An aspartate on a helix of the target, a flagellar protein from Bacillaceae, lay between a hydrophobic patch and a cluster of arginines at the site covered by this antibody Fv. All structures and changes in binding described here came from computation, not experiment.

Target sequence: MGEFVRNCRLCKEPMESSPFMMCPTCLIEGDRVRSFIRKHPLVSVEEISMSTNVDMEKVKNMVKLGLNNKHENKILK

Starting Fv: VH: QVQLVQSGAEVKKPGASVKVSCKGSGYNFIYYALHWVRQAPGQRLEWIGEIYPGSGKTKYNQKFKGRVTLTVDISASTAYMELSSLRSEDTAVYYCARLLLLKGNRVALDIWGQGTLVTVSS VL: DVVMTQSPLSLPVTPGEPASISCRSSQSLLSSEGINFLNWYLQKPGQSPQLLIYGASNRASGVPDRFSGSGSGTDFTLKISRVEAEDVGVYYCMQFYYPPWTFGQGTKVEIK

Predicted starting complex, target first:
């Protein structure tokens, strides 16, 4: 039987099976992005990516995963 | 036991390249990003970059822009750091370290290799 | 880049006495979720760095309880309640929130 491979929900990197859904880097980047959006409630994906140093595709994926945090986010474009 | 074992000391001339290896054992190599950090004599630790073994995806400190390349050989559980166009100020001990996710979503470099001295001299 | 500033840079101590090391960051390391992305490392003579404290105040596995970390945001402190001979080396704070990841200058703890 093959082992079930756990992947980071955001970047898809393989991870050890655990209660965590994201790898360490994506947890940190997610926190930076959420922190930025809280301070700048009407921003584009491009502005978020540039200001947080998080790849634009990763920022888009964070938006697709929705508000999995405690704060309302509004992403333009 | 979890270990990172690095290749031996290197002596290089200015303008050359060096490739340092870092072999992981005692854990599943593909599940953890590896970071590279250096320490020049008498100076603070300096982050070089990181690599994810699964995809080979990298990020680099802009200070090393265009001179550093991080790679992995998954089948050998080994990461490599290649630094090109060496200068005397690149003389340092180079470390690899494993990124670990800890309780409460904290992160740290928990296991470090023993270090590899790279000396750049004429 | 986030600048990490340690004080003092050299700390001679008498065995059995307390030691205290300050670390200040040029930007807040406190996340929106209440996590401080600040770690402490000890580099003993001739060795690689070893993790002591993660998340500002959490001791890593196997680290004696004489080590404690405190602080939040931009100001952090590492304390050793009773310094032992094996505690000599260089202590570094490290921020892990804004790339590139950066370290303090180090604080050399010595027995006098």
């Amino acid at each position: 039987m093959g082992e079930f491979v756990r992947n980071c929900r955001l970047c898809k990197e393989p991870m050890e099976s655990s209660p965590f859904m994201m790898c360490p880097t994506c947890l940190i980047e997610g926190d930076r992005v959420r922190s930025f959006i809280r301070k700048h409630p009407l921003v584009s994906v491009e502005e978020i990516s540039m200001s947080t140093n998080v790849d634009m595709e990763k920022v888009k994926n964070m938006v697709k995963l929705g508000l999995n945090n405690k704060h309302e986010n509004k992403i333009l474009k | 036991q979890v270990q990172l074992v690095q290749s031996g000391a290197e002596v290089k001339k200015p303008g050359a390249s060096v490739k340092v290896s870092c072999k992981g054992s005692g854990y599943n190599f593909i599940y953890y990003a590896l970071h590279w950090v250096r320490q020049a004599p008498g100076q603070r630790l300096e982050w070089i970059g990181e690599i994810y073994p699964g995809s080979g995806k990298t990020k680099y400190n802009q200070k090393f822009k265009g001179r550093v390349t991080l790679t992995v050989d998954i089948s050998a559980s080994t990461a490599y750091m290649e630094l090109s166009s060496l200068r005397s100020e690149d003389t340092a001990v180079y470390y690899c370290a494993r990124l670990l996710l800890l309780k409460g979503n904290r992160v740290a470099l928990d296991i470090w290799g023993q270090g590899t001295l790279v000396t750049v001299s004429s | 880049d986030v600048v990490m500033t340690q004080s003092p840079l050299s700390l001679p101590v008498t065995p059995g006495e307390p030691a205290s090391i300050s670390c200040r960051s040029s930007q807040s390391l406190l996340s929106s979720e209440g996590i401080n992305f600040l770690n402490w490392y000890l580099q003993k003579p001739g060795q690689s760095p070893q993790l002591l404290i993660y998340g500002a105040s959490n001791r890593a596995s196997g680290v004696p309880d004489r080590f404690s970390g405190s602080g939040s945001g931009t100001d952090f402190t590492l304390k050793i309640s009773r310094v032992e001979a094996e505690d000599v080396g260089v202590y570094y704070c490290m921020q892990f929130y804004y790339p590139p990841w950066t370290f303090g200058q180090g604080t050399k703890v010595e027995i006098k």

Numbering is sequential along each chain. Antibody residues are marked VH or VL, and unmarked residues are the target's. At the start, CDR-L1 and CDR-L3 surrounded that aspartate, D31, while CDR-H3 covered F20, P24, L27 and I28. CDR-H1 and CDR-H2 met the stretch from E13 to E16. Each design was built on, and compared with, the best design so far.

VL I35N + VL Y97F gave a predicted gain, and both were kept. VL I35 had made no stable target contact, whereas the asparagine hydrogen-bonded to D31, as suits an amide beside a carboxylate. VL F97 gave up the tyrosine's hydrogen bond to D31 and its contact with I28, but still lay against D31 and R32 and kept the backbone hydrogen bond with R32. Nearby, VL S32 picked up S35 and R38. Neither substitution was tested alone.

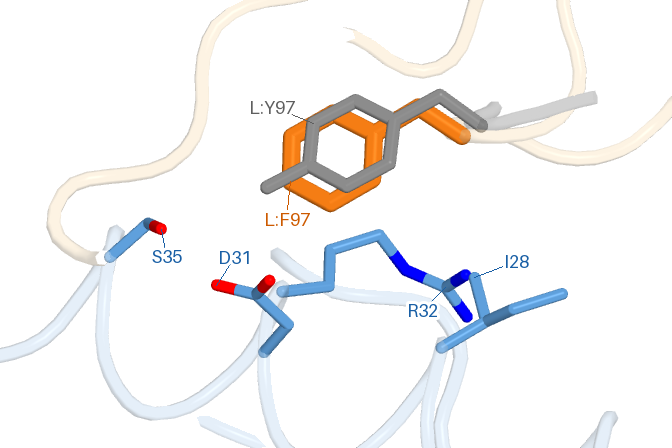
VL Y97F near I28, D31, R32 and S35, with the old side chain in gray, the new one in orange and target residues in blue. The close-ups each come from a single predicted structure, whose polar contacts are dashed; the text counts only contacts that most of the models share.

VH V107L produced a large predicted loss. The valine in CDR-H3 had rested on P24 and I28, and with leucine the complex could not be modelled reliably. Since both side chains are hydrophobic, the longer one may simply have lacked room.

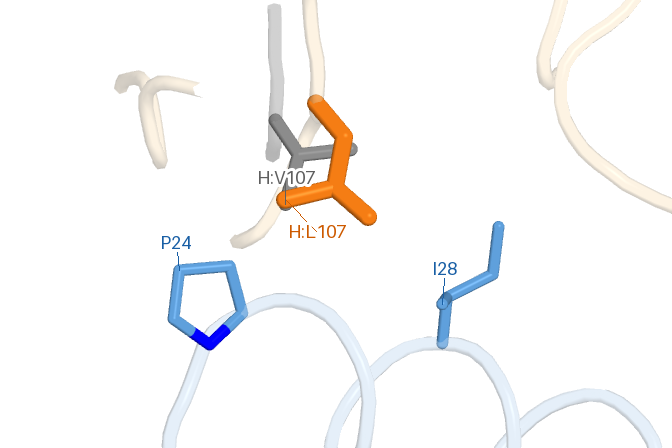
VH V107L beside P24 and I28.

For VH E50N + VL F37T, the predicted effect was neutral, and the pair was set aside. VH E50 had only grazed T25, and the ring of VL F37 had leaned on D31. Neither replacement held a steady contact, which suggested that the old contacts contributed little in this setting.

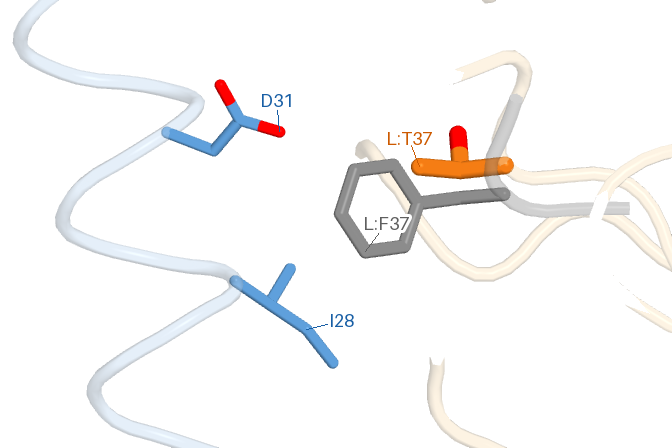
VL F37T with I28 and D31.

VH Y31W + VL S32E left predicted affinity about where it was and was not retained. The tryptophan covered P14, M15 and E16 as the tyrosine had, and also reached E3. The glutamate formed a salt bridge with R38 but lacked the serine's side-chain hydrogen bond to S35, perhaps an even trade.

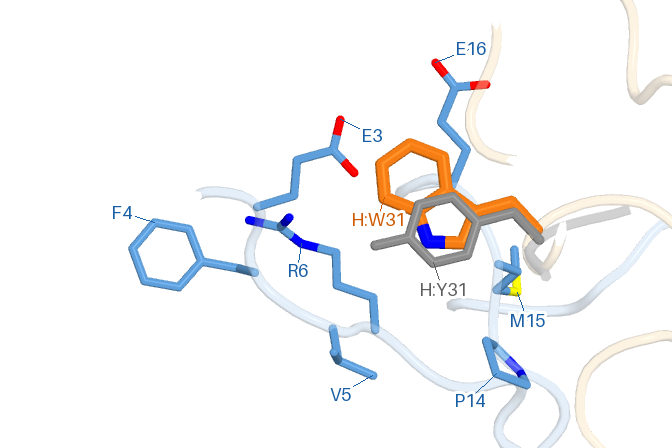
VH Y31W among target residues including E3, P14, M15 and E16.

VH S55N + VL S31L was expected to reduce affinity sharply. Both serines had hydrogen-bonded to acidic residues, VH S55 to E13 and VL S31 to D31, and the variant yielded no trustworthy binding geometry. A leucine side chain cannot hydrogen-bond to a carboxylate, and asparagine needs more space than serine, so either could have been responsible.

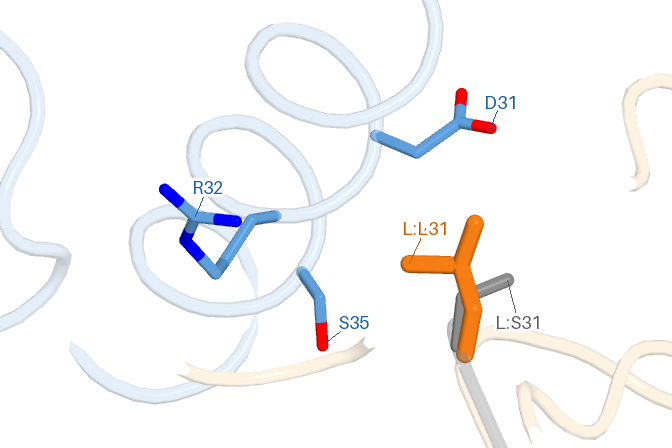
VL S31L near D31, R32 and S35.

VL S32D made no appreciable difference to predicted binding, so the serine stayed. The aspartate kept the backbone hydrogen bond with S35, formed a salt bridge with R38 and hydrogen-bonded to H71. However, the side-chain bond to S35 disappeared, and VH N105 left F20. As with glutamate here, pairing a charge with R38 brought no evident advantage.

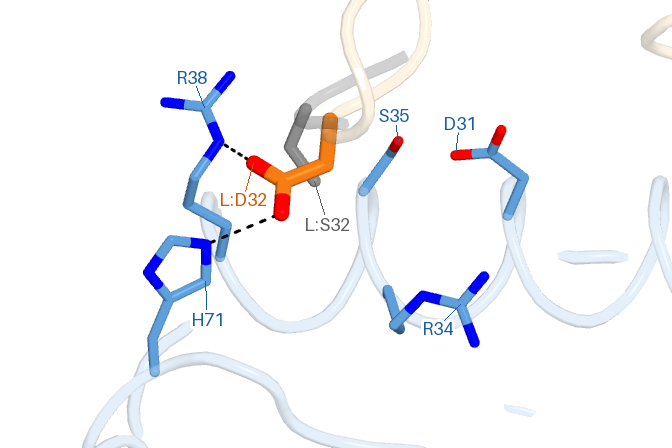
VL S32D with D31, R34, S35, R38 and H71.

The predicted effect of VL W101M was positive, making this the best design so far. The tryptophan in CDR-L3 had only brushed R32, and the methionine had no lasting contact with the target. The contacts did not explain the gain.

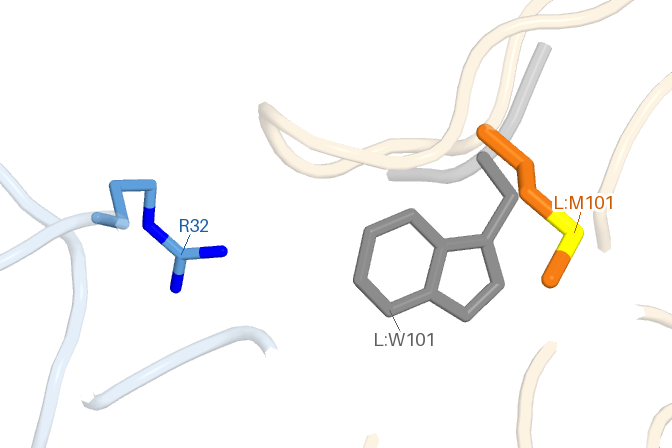
VL W101M and the target's R32.

A predicted loss followed from VH G54N + VL S31D. The asparagine settled against P14, which the glycine had scarcely reached. In VL, a serine that had hydrogen-bonded to the target's D31 became a negative charge right beside it. VL N35 also lost its bond to D31, and VH S55 its backbone bond with E13. Repulsion between the aspartates was a plausible cause, though the substitutions were not separated.

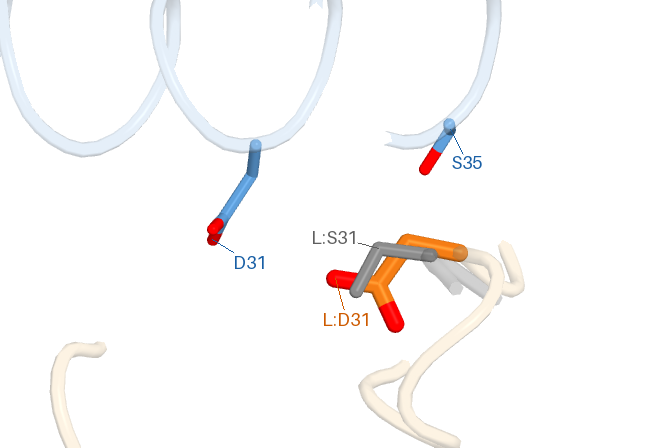
VL S31D near the target's D31 and S35.

VH Y31A + VL E33N had a strongly negative predicted effect. The tyrosine had covered P14, M15 and E16, while the glutamate had formed a salt bridge with R34 despite lying close to D31. The pair removed both a broad ring and a charge, and no dependable model emerged to show which mattered.

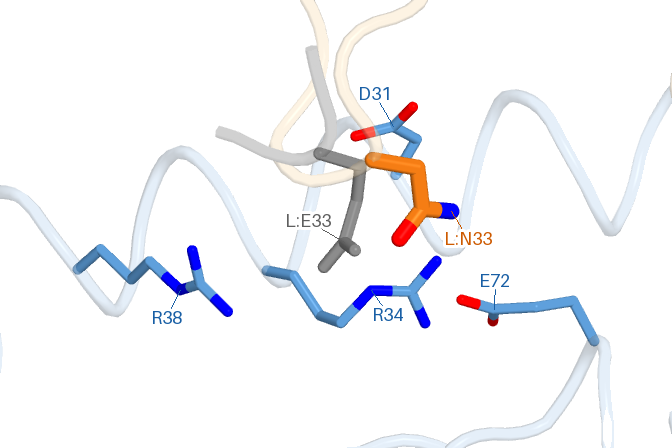
VL E33N laid onto the earlier design's pose, near D31, R34, R38 and E72.

With VH Y52D, the predicted loss was large. The tyrosine in CDR-H2 had lain across E13, C23 and T25 and hydrogen-bonded to T25. Aspartate gave up these contacts and put a like charge near E13, which also lost a hydrogen bond from VH S55. Lost packing and repulsion probably outweighed the new contacts of VH K59 with N53 and VH L101 with F20.

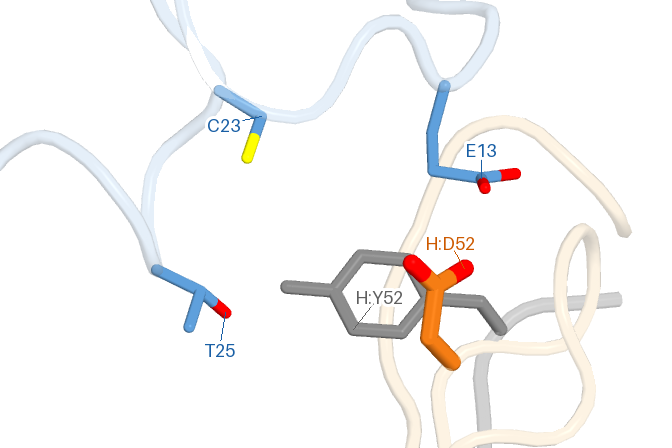
VH Y52D beside E13, C23 and T25.

VH G54K + VL P99E was expected to leave affinity much the same and was not carried forward. The lysine rested on P14. The glutamate kept the proline's contacts with R32 and N53 and added a salt bridge with R32, but it also approached the negative E29. That repulsion, along with contacts lost by VH S55 and VL Y98, may have cancelled any benefit.

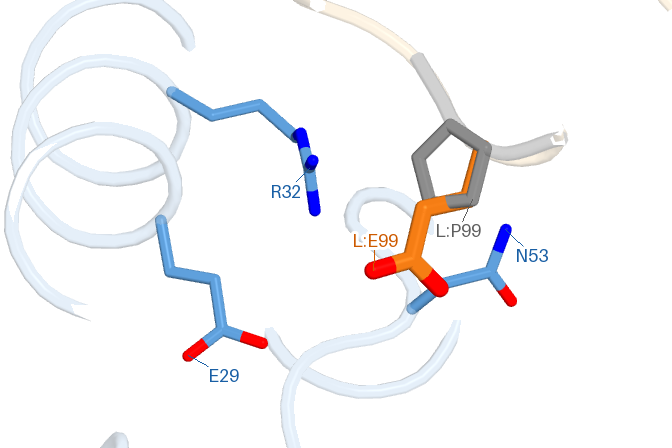
VL P99E with E29, R32 and N53.

VL F97Q brought a steep predicted loss. The phenylalanine had pressed against D31 and R32, and with glutamine the Fv could not be placed with confidence. Tyrosine and phenylalanine had both supported a modelled complex, suggesting that this stretch of helix favored an aromatic ring over a flexible polar side chain.

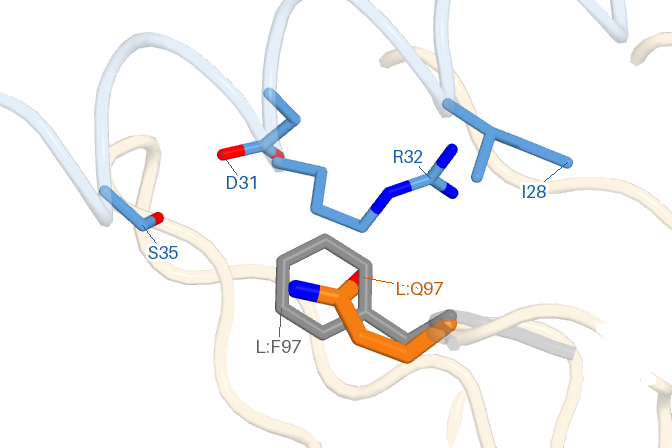
VL F97Q laid onto the earlier design's pose, near I28, D31, R32 and S35.

VL F96N was expected to enhance affinity and became part of the best design so far. The phenylalanine had sat against I28, which the asparagine only skimmed, and VH N105 lost contact with F20. This reduced packing offered no clear reason for the improvement.

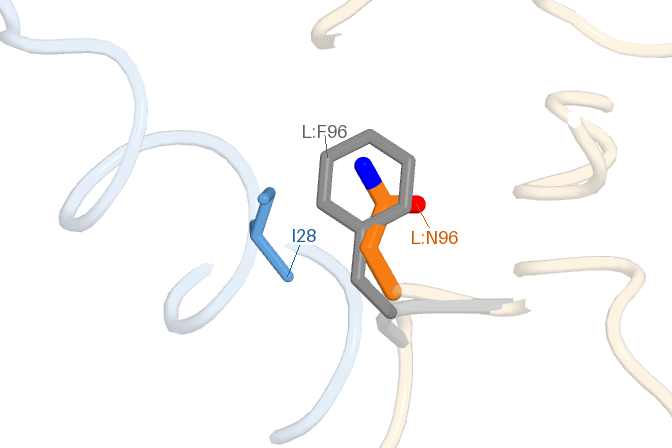
VL F96N beside I28.

The predicted effect of VH Y31W + VL E33N was negative. The tryptophan covered the same residues as the tyrosine, while the asparagine replaced the R34 salt bridge with hydrogen bonds to D31 and R34. Elsewhere, VH E50 bonded to T25 and VH N105 shifted from L27 to F20. Both designs containing VL E33N had now fared worse, hinting that the salt bridge was useful, but neither isolated it.

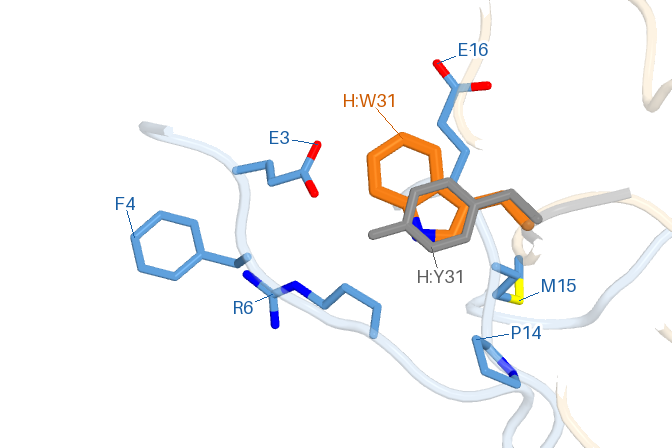
VH Y31W near E3, P14, M15 and E16.

VH L100F yielded neither a predicted gain nor a loss, and the leucine was retained. Both side chains made only glancing contact with P24, so the larger ring apparently had little to act on. Small shifts elsewhere brought VH Y52 and VH L99 against T25.

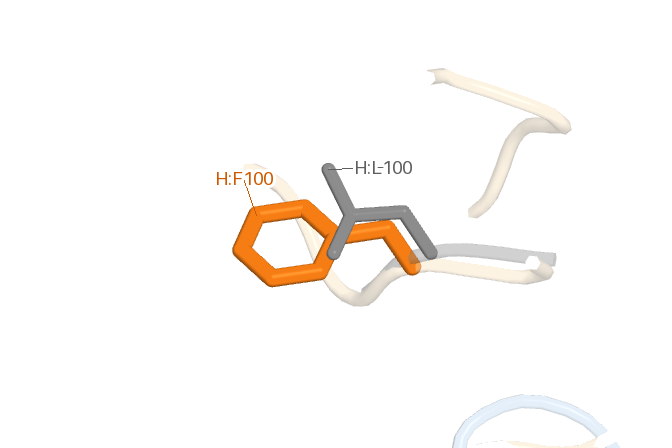
VH L100F, with no target residue close enough to be drawn.

VH Y31A + VL F37Y gave a predicted gain and was adopted. The alanine lost P14 but still touched M15 and E16. VL Y37 kept the ring's contacts with I28 and D31 and added a hydrogen bond to D31, while VH N105 regained F20. The new hydroxyl suited the aspartate, although the gain could not be assigned to either substitution. A ring at VH position 31 was evidently dispensable in this combination.

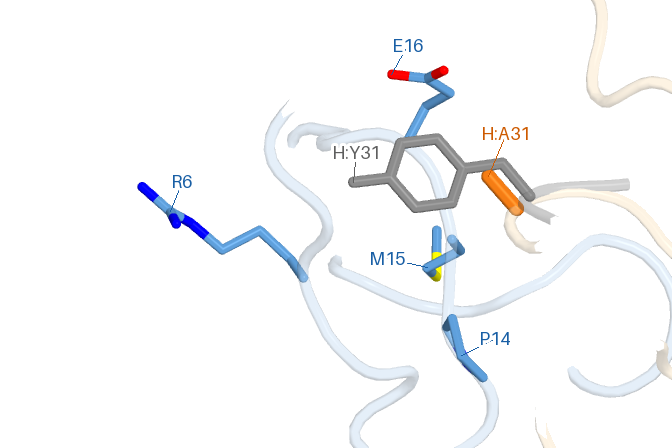
VH Y31A with R6, P14, M15 and E16.

That design was the best overall, carrying VH Y31A + VL I35N + VL F37Y + VL F96N + VL Y97F + VL W101M. Its predicted gain over the start was large, and its interface was modelled with moderate confidence.

Final Fv: VH: QVQLVQSGAEVKKPGASVKVSCKGSGYNFIAYALHWVRQAPGQRLEWIGEIYPGSGKTKYNQKFKGRVTLTVDISASTAYMELSSLRSEDTAVYYCARLLLLKGNRVALDIWGQGTLVTVSS VL: DVVMTQSPLSLPVTPGEPASISCRSSQSLLSSEGNNYLNWYLQKPGQSPQLLIYGASNRASGVPDRFSGSGSGTDFTLKISRVEAEDVGVYYCMQNFYPPMTFGQGTKVEIK

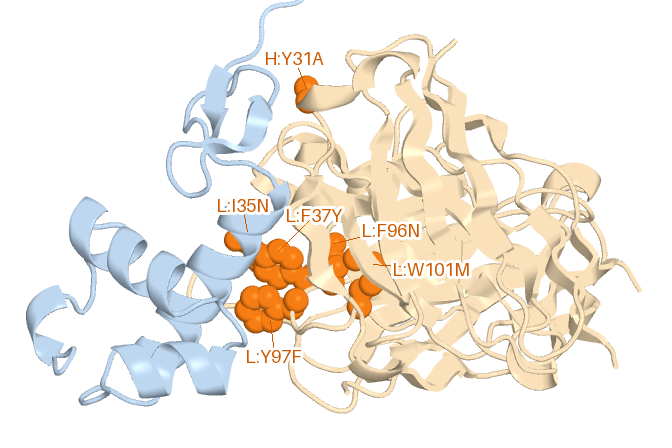
The whole final complex, with the target in pale blue, the Fv in pale orange and side chains that differ from the start as orange spheres.

Overall, the predictions favored surrounding the target's D31 with neutral hydrogen-bond donors, here VL S31, VL N35 and VL Y37, and laying an aromatic ring at VL position 97 against D31 and R32. They also favored a compact hydrophobic residue, VH V107, on P24 and I28, and a tyrosine, VH Y52, by E13, C23 and T25, with VH S55 hydrogen-bonding to E13. The best model paired VL E33 with R34, VH K59 with E29 and VH K57 with D55. Asparagine at VL position 96 and methionine at VL position 101 were preferred to the original aromatics, for reasons the contacts left unclear.

Designs adding charges opposite R32 or R38, or larger rings at VH positions 31 and 100, offered no predicted benefit. The predictions argued most clearly against lengthening VH V107 or replacing the rings of VH Y52 and VL F97 with acidic or amide side chains. On the weaker evidence of paired substitutions, they also discouraged neutralizing VL E33 or putting a hydrophobic or acidic residue at VL position 31, beside the target's D31.